Biochemist: The target is a PAS domain-containing protein from Oscillospiraceae.

Target sequence: MGDVTMLNQYFKSVIDQDTAPVVICNVNCTILYMNPSAIRRYKADLTGKNLKDCHNQHSNHMIDQVVAWFQQSTAHNIVYTYHKEKDQRDVYMVALRDDCGSLIGFYEKHEYRKAETMKIYDIGGNENA

Starting minibinder sequence: SNSSAEIMQIRISGVKAIYRMLKNGEIDKKEVLKLLEKLRKYLKKQGDPVIFQAITKLIEDVKKLPPEDVVDELEDFLDNFKLFD

In silico complex, binder last:
Amino acid sequence: MGDVTMLNQYFKSVIDQDTAPVVICNVNCTILYMNPSAIRRYKADLTGKNLKDCHNQHSNHMIDQVVAWFQQSTAHNIVYTYHKEKDQRDVYMVALRDDCGSLIGFYEKHEYRKAETMKIYDIGGNENA
Amino acid sequence: SNSSAEIMQIRISGVKAIYRMLKNGEIDKKEVLKLLEKLRKYLKKQGDPVIFQAITKLIEDVKKLPPEDVVDELEDFLDNFKLFD
Repeated sequence: MGDVTMLNQYFKSVIDQDTAPVVICNVNCTILYMNPSAIRRYKADLTGKNLKDCHNQHSNHMIDQVVAWFQQSTAHNIVYTYHKEKDQRDVYMVALRDDCGSLIGFYEKHEYRKAETMKIYDIGGNENA
Repeated sequence: SNSSAEIMQIRISGVKAIYRMLKNGEIDKKEVLKLLEKLRKYLKKQGDPVIFQAITKLIEDVKKLPPEDVVDELEDFLDNFKLFD
């Protein structure tokens, strides 16, 4: 029991430390969770709002089609949805499933394709170098 | 109506109109901020504090930018609502 609770803290921390936005929704498109990067990007914590209230009719139609496609098979788990050339950013919908494989939601995944600009092991250099 | 969905659509439509005017050269940064402040005042009256907070943060971010970067900031804000276009 305690090991499962601790592991959930690790999972949440992995999501919260991600520099890319993460937006988690249930199957009805209610936003359940936004990591800190998502809150910064959307300029508010939109948890409890419906994702479809943020998009036009075409985008909402496509969201419904993707959710239906995820429900057809447990092999249907990721859809490439959007490309932003200025940011070199790709966006995906990714299925979220319980241990039985039933669809419980999805999340918005962002991937940035620009070359890394952080220096390798950039941790100061006096005590750790 | 005062539903959260309608308030959010008013915010999106308002920012989109301001973005178009800026991109077309019809207004400058000072006028963008004036229009965003008017939109914020309207959204405050609708009673959704989360949506009001979002427009407030946008205004703060735009204030910090040089005029040439404002169009990209508005585009990025609107991009958050194009996930499936």

Structural biologist: Every structure and binding effect here is computed, not measured.

Biochemist: Round one gives the binder tyrosine in place of both Phe77 and Phe81, and tryptophan in place of Phe84. What happens?

Structural biologist: It is about level by the score, so the starting design remains the incumbent. In helix 4, the tyrosines rest against target Lys43 and Cys54, as the phenylalanines do. In the binder's tail, Trp84 adds hydrogen bonds to target His55 and Ser59, without evident net benefit.

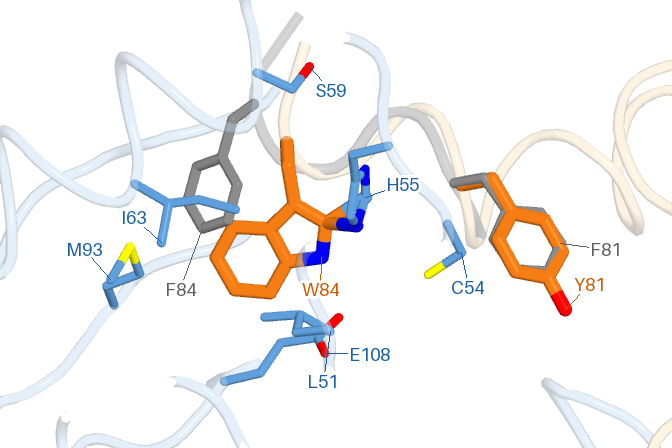
Tryptophan in place of Phe84 and tyrosine in place of Phe81 near target Cys54, His55 and Ser59, with old side chains gray, new ones orange and target residues blue. Only one of the repeated predictions is pictured each time, with dashes for its possible hydrogen bonds; some don't hold up in repeat predictions, and the text doesn't count them.

Biochemist: What about glutamine in place of both Leu58 and Glu73, with phenylalanine in place of Asp79?

Structural biologist: That is inferior by the score. Gln58 still touches target Lys43, but Gln73 cannot keep the salt bridge to it. Phe79 trades bridges to target Arg41 and Arg89, and a hydrogen bond to Tyr82, for packing against Lys84. Removing acids probably suits this positive surface poorly.

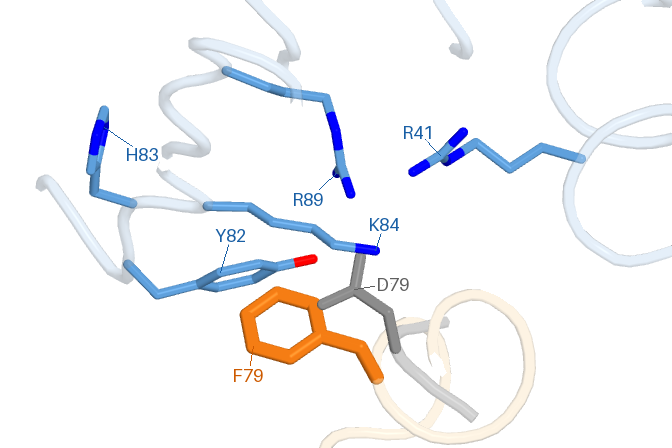
Phenylalanine in place of Asp79, near target Arg41, Tyr82, Lys84 and Arg89.

Biochemist: And tryptophan in place of both Ala54 and Asp61?

Structural biologist: Far inferior by the score, with no reliable placement on the target. Both original helix 3 residues meet target Lys43, Asp61 through a salt bridge. Two bulky rings may crowd that lysine while removing a charge partner.

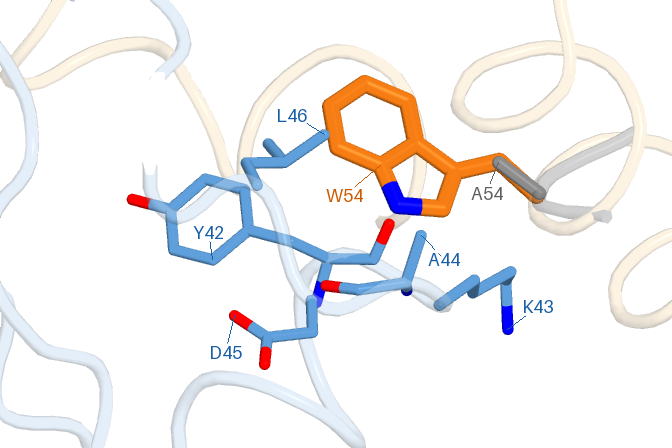
Tryptophan in place of Ala54, overlaid on the earlier pose near target Lys43, Ala44 and Leu46.

Biochemist: Next comes arginine in place of Lys82 and aspartate in place of Phe84.

Structural biologist: The score is essentially unchanged, and the incumbent stays. Arg82 lies against target His55, and its backbone hydrogen-bonds to Asn56. Asp84 gives up the ring's packing with target Ile63, Thr81 and Met93. Either the effects cancel or these tail contacts matter little.

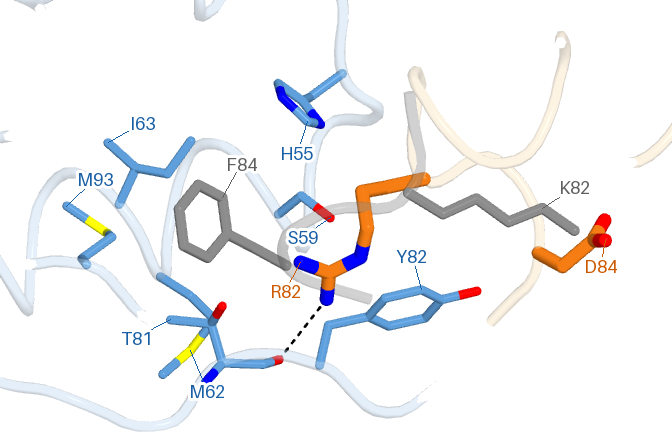
Arginine in place of Lys82 and aspartate in place of Phe84, near target His55, Ile63 and Met93.

Biochemist: How about glutamate in place of Met8, leucine in place of Glu75 and asparagine in place of Asp85?

Structural biologist: By the score it is far inferior, and its pose is uncertain. In the incumbent, Met8 on helix 1 covers target Lys49, Asp53 and Cys54, Glu75 pairs with target Lys84, and Asp85 hydrogen-bonds to target Asn56 and Ser59. An acid beside Asp53 could be repelled, though any of the substitutions might be responsible.

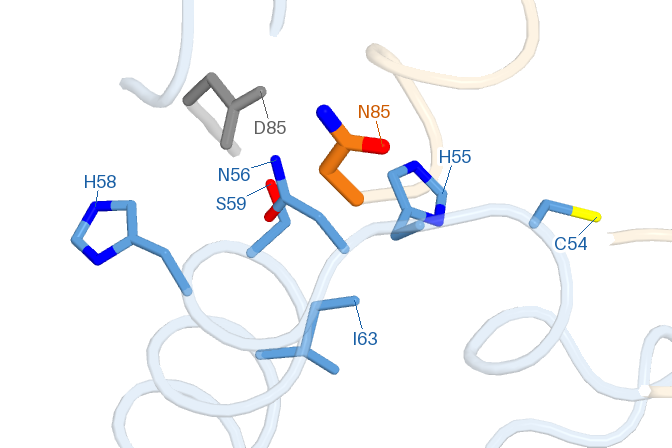
Asparagine in place of Asp85, overlaid on the earlier pose near target Asn56 and Ser59.

Biochemist: Round six has threonine in place of Val50 and asparagine in place of Asp72.

Structural biologist: This is superior by the score and becomes the incumbent. Thr50, in helix 3, keeps valine's branched shape and its contact with target Lys49, and also reaches Leu46. Asn72 loses a salt bridge to target Lys86, while binder Asp79 gains one to target Lys84 and binder Leu83 picks up target Ile63 and Thr81. The gain may reflect this wider resettling.

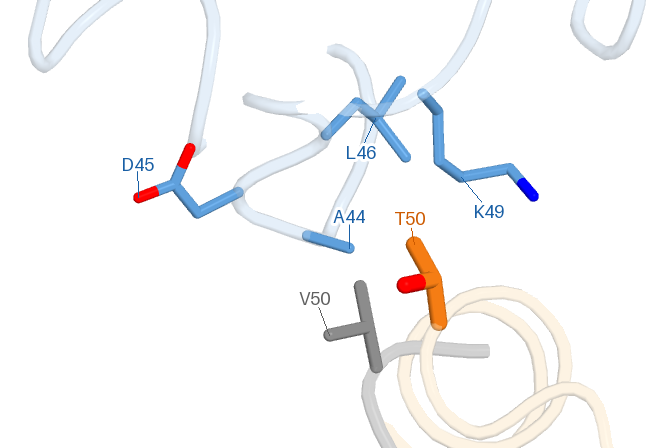
Threonine in place of Val50, near target Leu46 and Lys49.

Biochemist: What of aspartate in place of Ser4, with tyrosine in place of both Glu75 and Asp79?

Structural biologist: It is far inferior by the score, and no dependable pose emerges. Between them, the two helix 4 acids pair with target Arg41, Lys84, Lys86 and Arg89. Neutral tyrosines cannot sustain that network, which is the likeliest explanation.

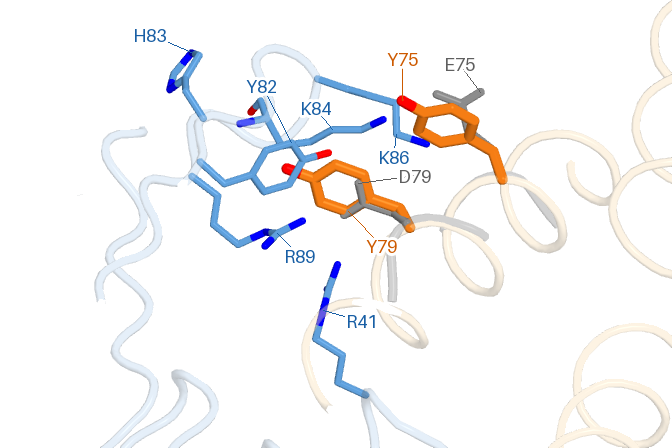
Tyrosine in place of Glu75 and Asp79, overlaid on the earlier pose near target Arg41, Lys84, Lys86 and Arg89.

Biochemist: And valine in place of both Ile51 and Phe84?

Structural biologist: The pair is inferior by the score. Position 51 has no lasting target contact either way. Val84 abandons the patch around target Met62, Ile63, Val66 and Met93. Yet aspartate also leaves that patch in round four without a net penalty, so lost packing is an incomplete explanation.

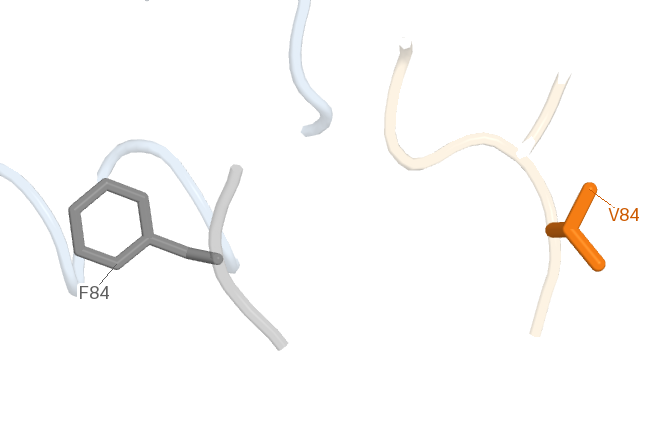
Valine in place of Phe84, with the old binder overlaid on the new pose.

Biochemist: Now phenylalanine in place of Arg11, methionine in place of Ala54 and glycine in place of Lys82?

Structural biologist: That is far superior by the score, and all three carry forward. Where alanine touches only target Lys43, the long, flexible Met54 also reaches Ala44 and Leu46, plausibly covering more nonpolar surface. Phe11 makes no persistent target contact, and Gly82 gives up packing with target Tyr82. Methionine is the visible candidate, but its effect is not isolated.

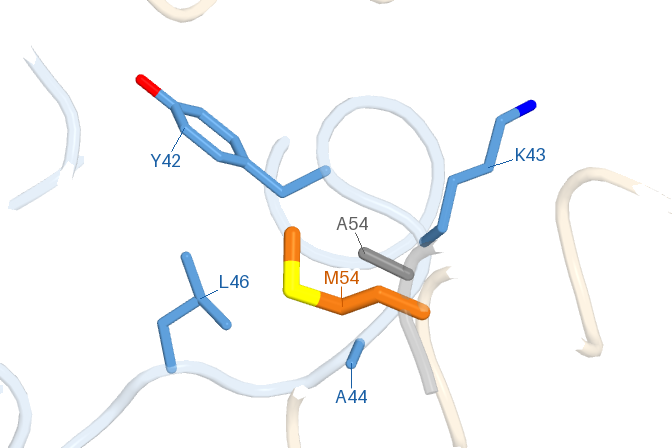
Methionine in place of Ala54, near target Lys43, Ala44 and Leu46.

Biochemist: Round ten brings valine in place of Ala5, lysine in place of Glu73 and valine in place of Phe77.

Structural biologist: The result is far inferior by the score. Val5 still touches target Asp53, but Lys73 turns a salt bridge with target Lys43 into a meeting of positive charges, and Val77 no longer reaches that lysine. Repulsion and lost packing probably compound each other.

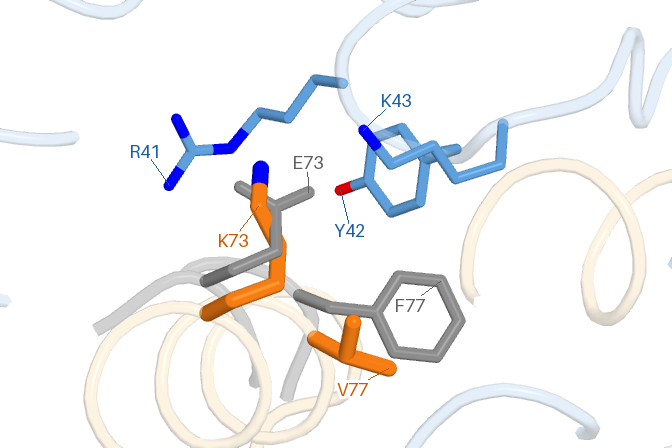
Valine in place of Phe77 and lysine in place of Glu73, near target Tyr42 and Lys43.

Biochemist: What about methionine in place of Ala5, and phenylalanine in place of both Gln53 and Asp85?

Structural biologist: Inferior by the score. Positions 5 and 53 keep their respective target partners, Asp53 and Ala44. Phe85 leans on target His55 and Asn56, and bonds to Ser59 through its backbone instead of its side chain. These contacts do not clearly explain the decline.

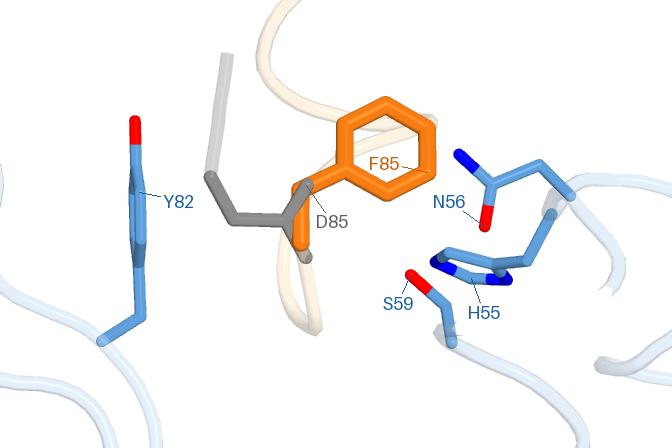
Phenylalanine in place of Asp85, near target His55, Asn56 and Ser59.

Biochemist: And tryptophan in place of Met54, alanine in place of Glu73 and glutamine in place of Asp76?

Structural biologist: This variant is far inferior by the score and cannot be placed with confidence. It removes acids paired with target Lys43 and Lys86, and the rigid tryptophan may not fit where methionine does.

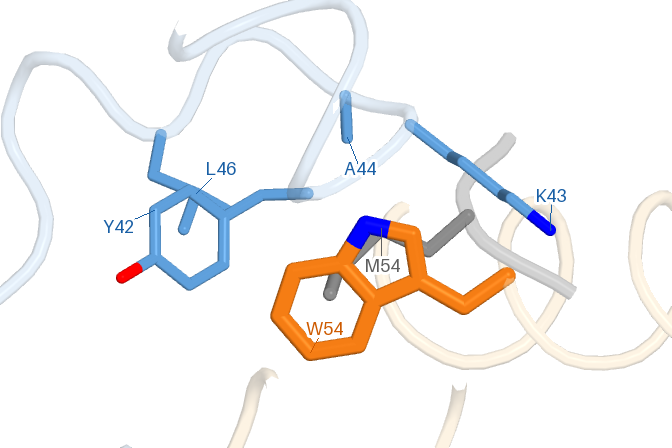
Tryptophan in place of Met54, near target Lys43, Ala44 and Leu46.

Biochemist: Next is phenylalanine in place of Gln53, tyrosine in place of Lys57 and leucine in place of Phe77.

Structural biologist: By the score, it is inferior. The new helix 3 rings retain contact with target Ala44 and Lys43, while position 77 shifts from target Lys43 to Tyr42. That lysine's hydrocarbon stem may prefer a flat ring at 77.

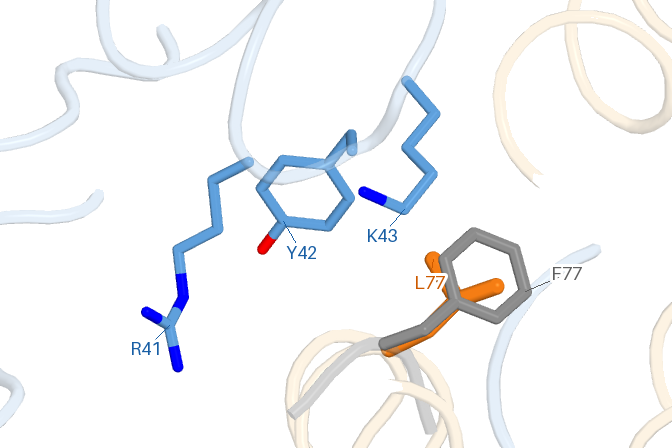
Leucine in place of Phe77, near target Tyr42 and Lys43.

Biochemist: How do serine in place of Asn72, proline in place of Glu75 and phenylalanine in place of Asn80 fare?

Structural biologist: Together they are inferior by the score. Ser72 gains a hydrogen bond to target Lys86, but Pro75 loses bridges to target Lys84 and Lys86 and may distort helix 4. Phe80 still sits against target Arg41 and Tyr42 and adds Val23, but lacks asparagine's hydrogen bonds.

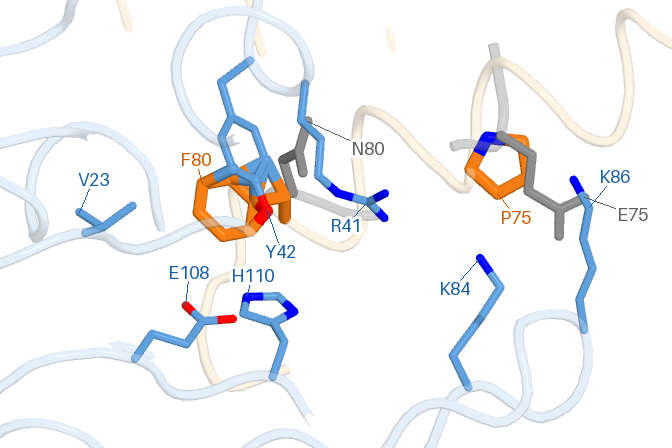
Phenylalanine in place of Asn80 and proline in place of Glu75, near target Arg41, Tyr42, Lys84 and Lys86.

Biochemist: Then asparagine in place of Gln53, leucine in place of Asp79 and isoleucine in place of Leu83?

Structural biologist: That too is inferior by the score. Asn53 slips off target Ala44, and position 83 stays disengaged. Leu79 touches target Lys84 but forfeits the salt bridges to Arg41, Lys84 and Arg89, again suggesting that packing cannot replace charge here.

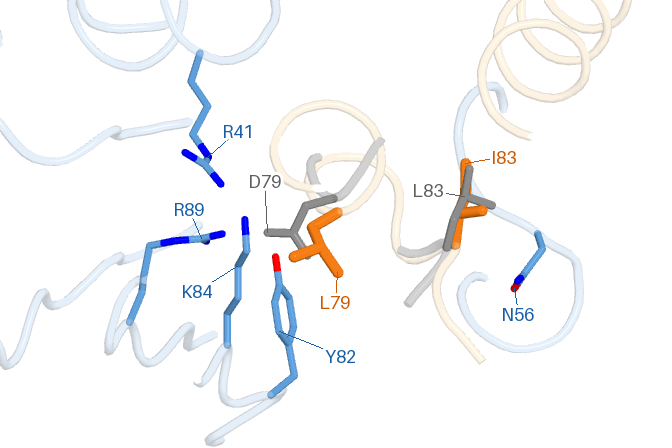
Leucine in place of Asp79 and isoleucine in place of Leu83, near target Arg41, Lys84 and Arg89.

Biochemist: Round sixteen puts glutamate in place of both the binder's own Tyr42 and Leu83, and tyrosine in place of Phe77.

Structural biologist: It is superior by the score, making it the incumbent. Tyr77 keeps its ring against target Lys43, packs with target Tyr42 and hydrogen-bonds to that residue's backbone. Tyrosine forms no such bond in round one, so context seems to matter. Neither glutamate holds a target contact, though their charge might complement this basic site.

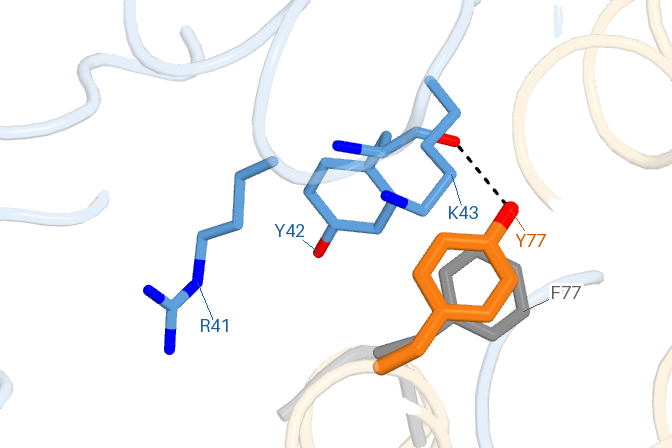
Tyrosine in place of Phe77, near target Arg41, Tyr42 and Lys43.

Biochemist: What about lysine in place of Asp48, tryptophan in place of Ile51 and glutamine in place of Lys57?

Structural biologist: Far inferior by the score. Gln57 still meets target Lys43, but target Lys49 loses its salt bridge to binder loop residue 48, most of its packing with 51 and its hydrogen bond to binder Ser4. Reversed charge and added bulk may disrupt this corner.

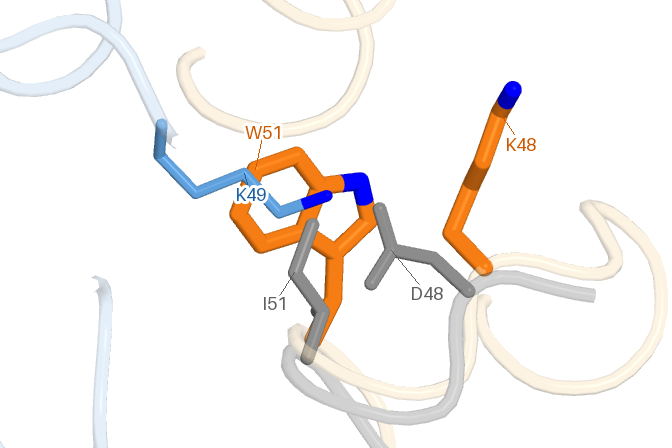
Tryptophan in place of Ile51 and lysine in place of Asp48, near target Lys49.

Biochemist: And lysine in place of Glu37, phenylalanine in place of Tyr77 and proline in place of Asn80?

Structural biologist: This combination is inferior by the score. Position 37, in helix 2, does not engage the target. Phe77 loses the bond to target Tyr42, and Pro80 those to target Arg41. Those losses, perhaps with helix strain from proline, could explain it.

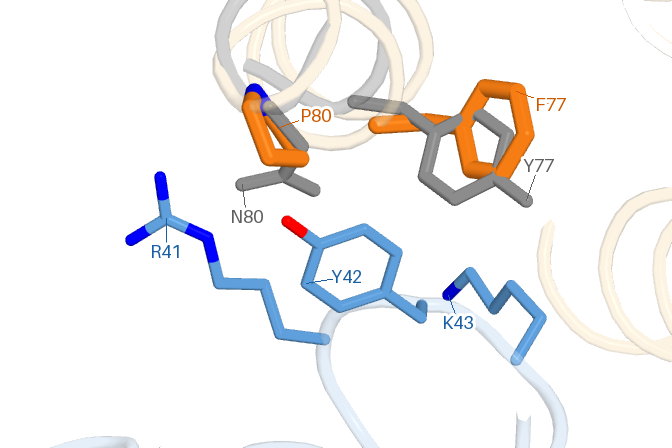
Proline in place of Asn80 and phenylalanine in place of Tyr77, near target Arg41, Tyr42 and Lys43.

Biochemist: What happens with glutamine in place of both Asp48 and Asn72, and tryptophan in place of Glu75?

Structural biologist: It roughly ties by the score, so the incumbent stands. Gln48 drops the bridge to target Lys49, and Gln72 only grazes target Lys86. Trp75 exchanges a salt bridge for packing against target Lys86 and Asp87. Apparently these bridges are dispensable or can be compensated.

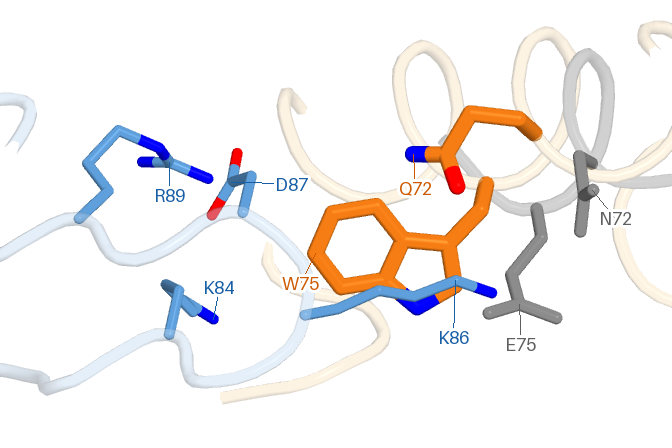
Tryptophan in place of Glu75 and glutamine in place of Asn72, near target Lys86 and Asp87.

Biochemist: Which design comes out best overall?

Structural biologist: The one from round sixteen, far superior to the start by the score, with a confidently predicted interface. It carries Phe11, Glu42, Thr50, Met54, Asn72, Tyr77, Gly82 and Glu83.

Its sequence: SNSSAEIMQIFISGVKAIYRMLKNGEIDKKEVLKLLEKLRKELKKQGDPTIFQMITKLIEDVKKLPPEDVVNELEDYLDNFGEFD

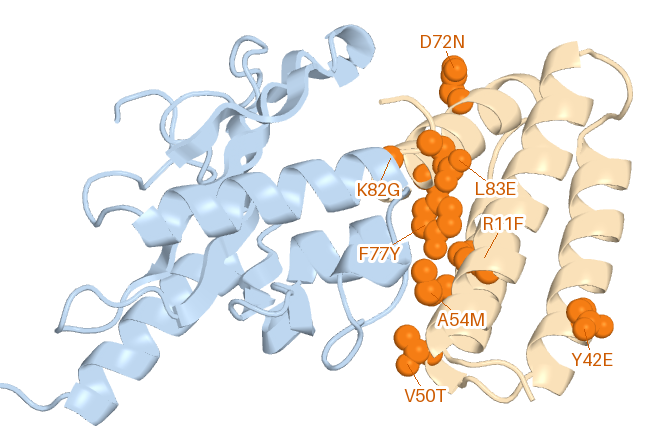
The final complex, with the target pale blue, the binder pale orange and side chains that differ from the start as orange spheres.

Biochemist: So what does this target want from a binder?

Structural biologist: The substitutions come in groups, so individual preferences are inferences. The predictions favor acids facing its basic residues: binder Asp79 against target Arg41, Lys84 and Arg89, and binder Asp61 and Glu73 against target Lys43. They favor hydrogen bonding from Asn80 to target Arg41, and a ring at 77, preferably tyrosine, beside target Tyr42 and Lys43. For packing, they favor Thr50 and flexible Met54 against target Leu46, and Met8 against target Cys54.

Binder positions 48, 72 and 75 can give up their charge in some combinations, and extra tail contacts bring no consistent reward. The predictions disfavor losing the acid at 73 or 79, positive charge at 48 or 73, tryptophan at 51 or 54, aliphatic residues at 77 and proline in helix 4.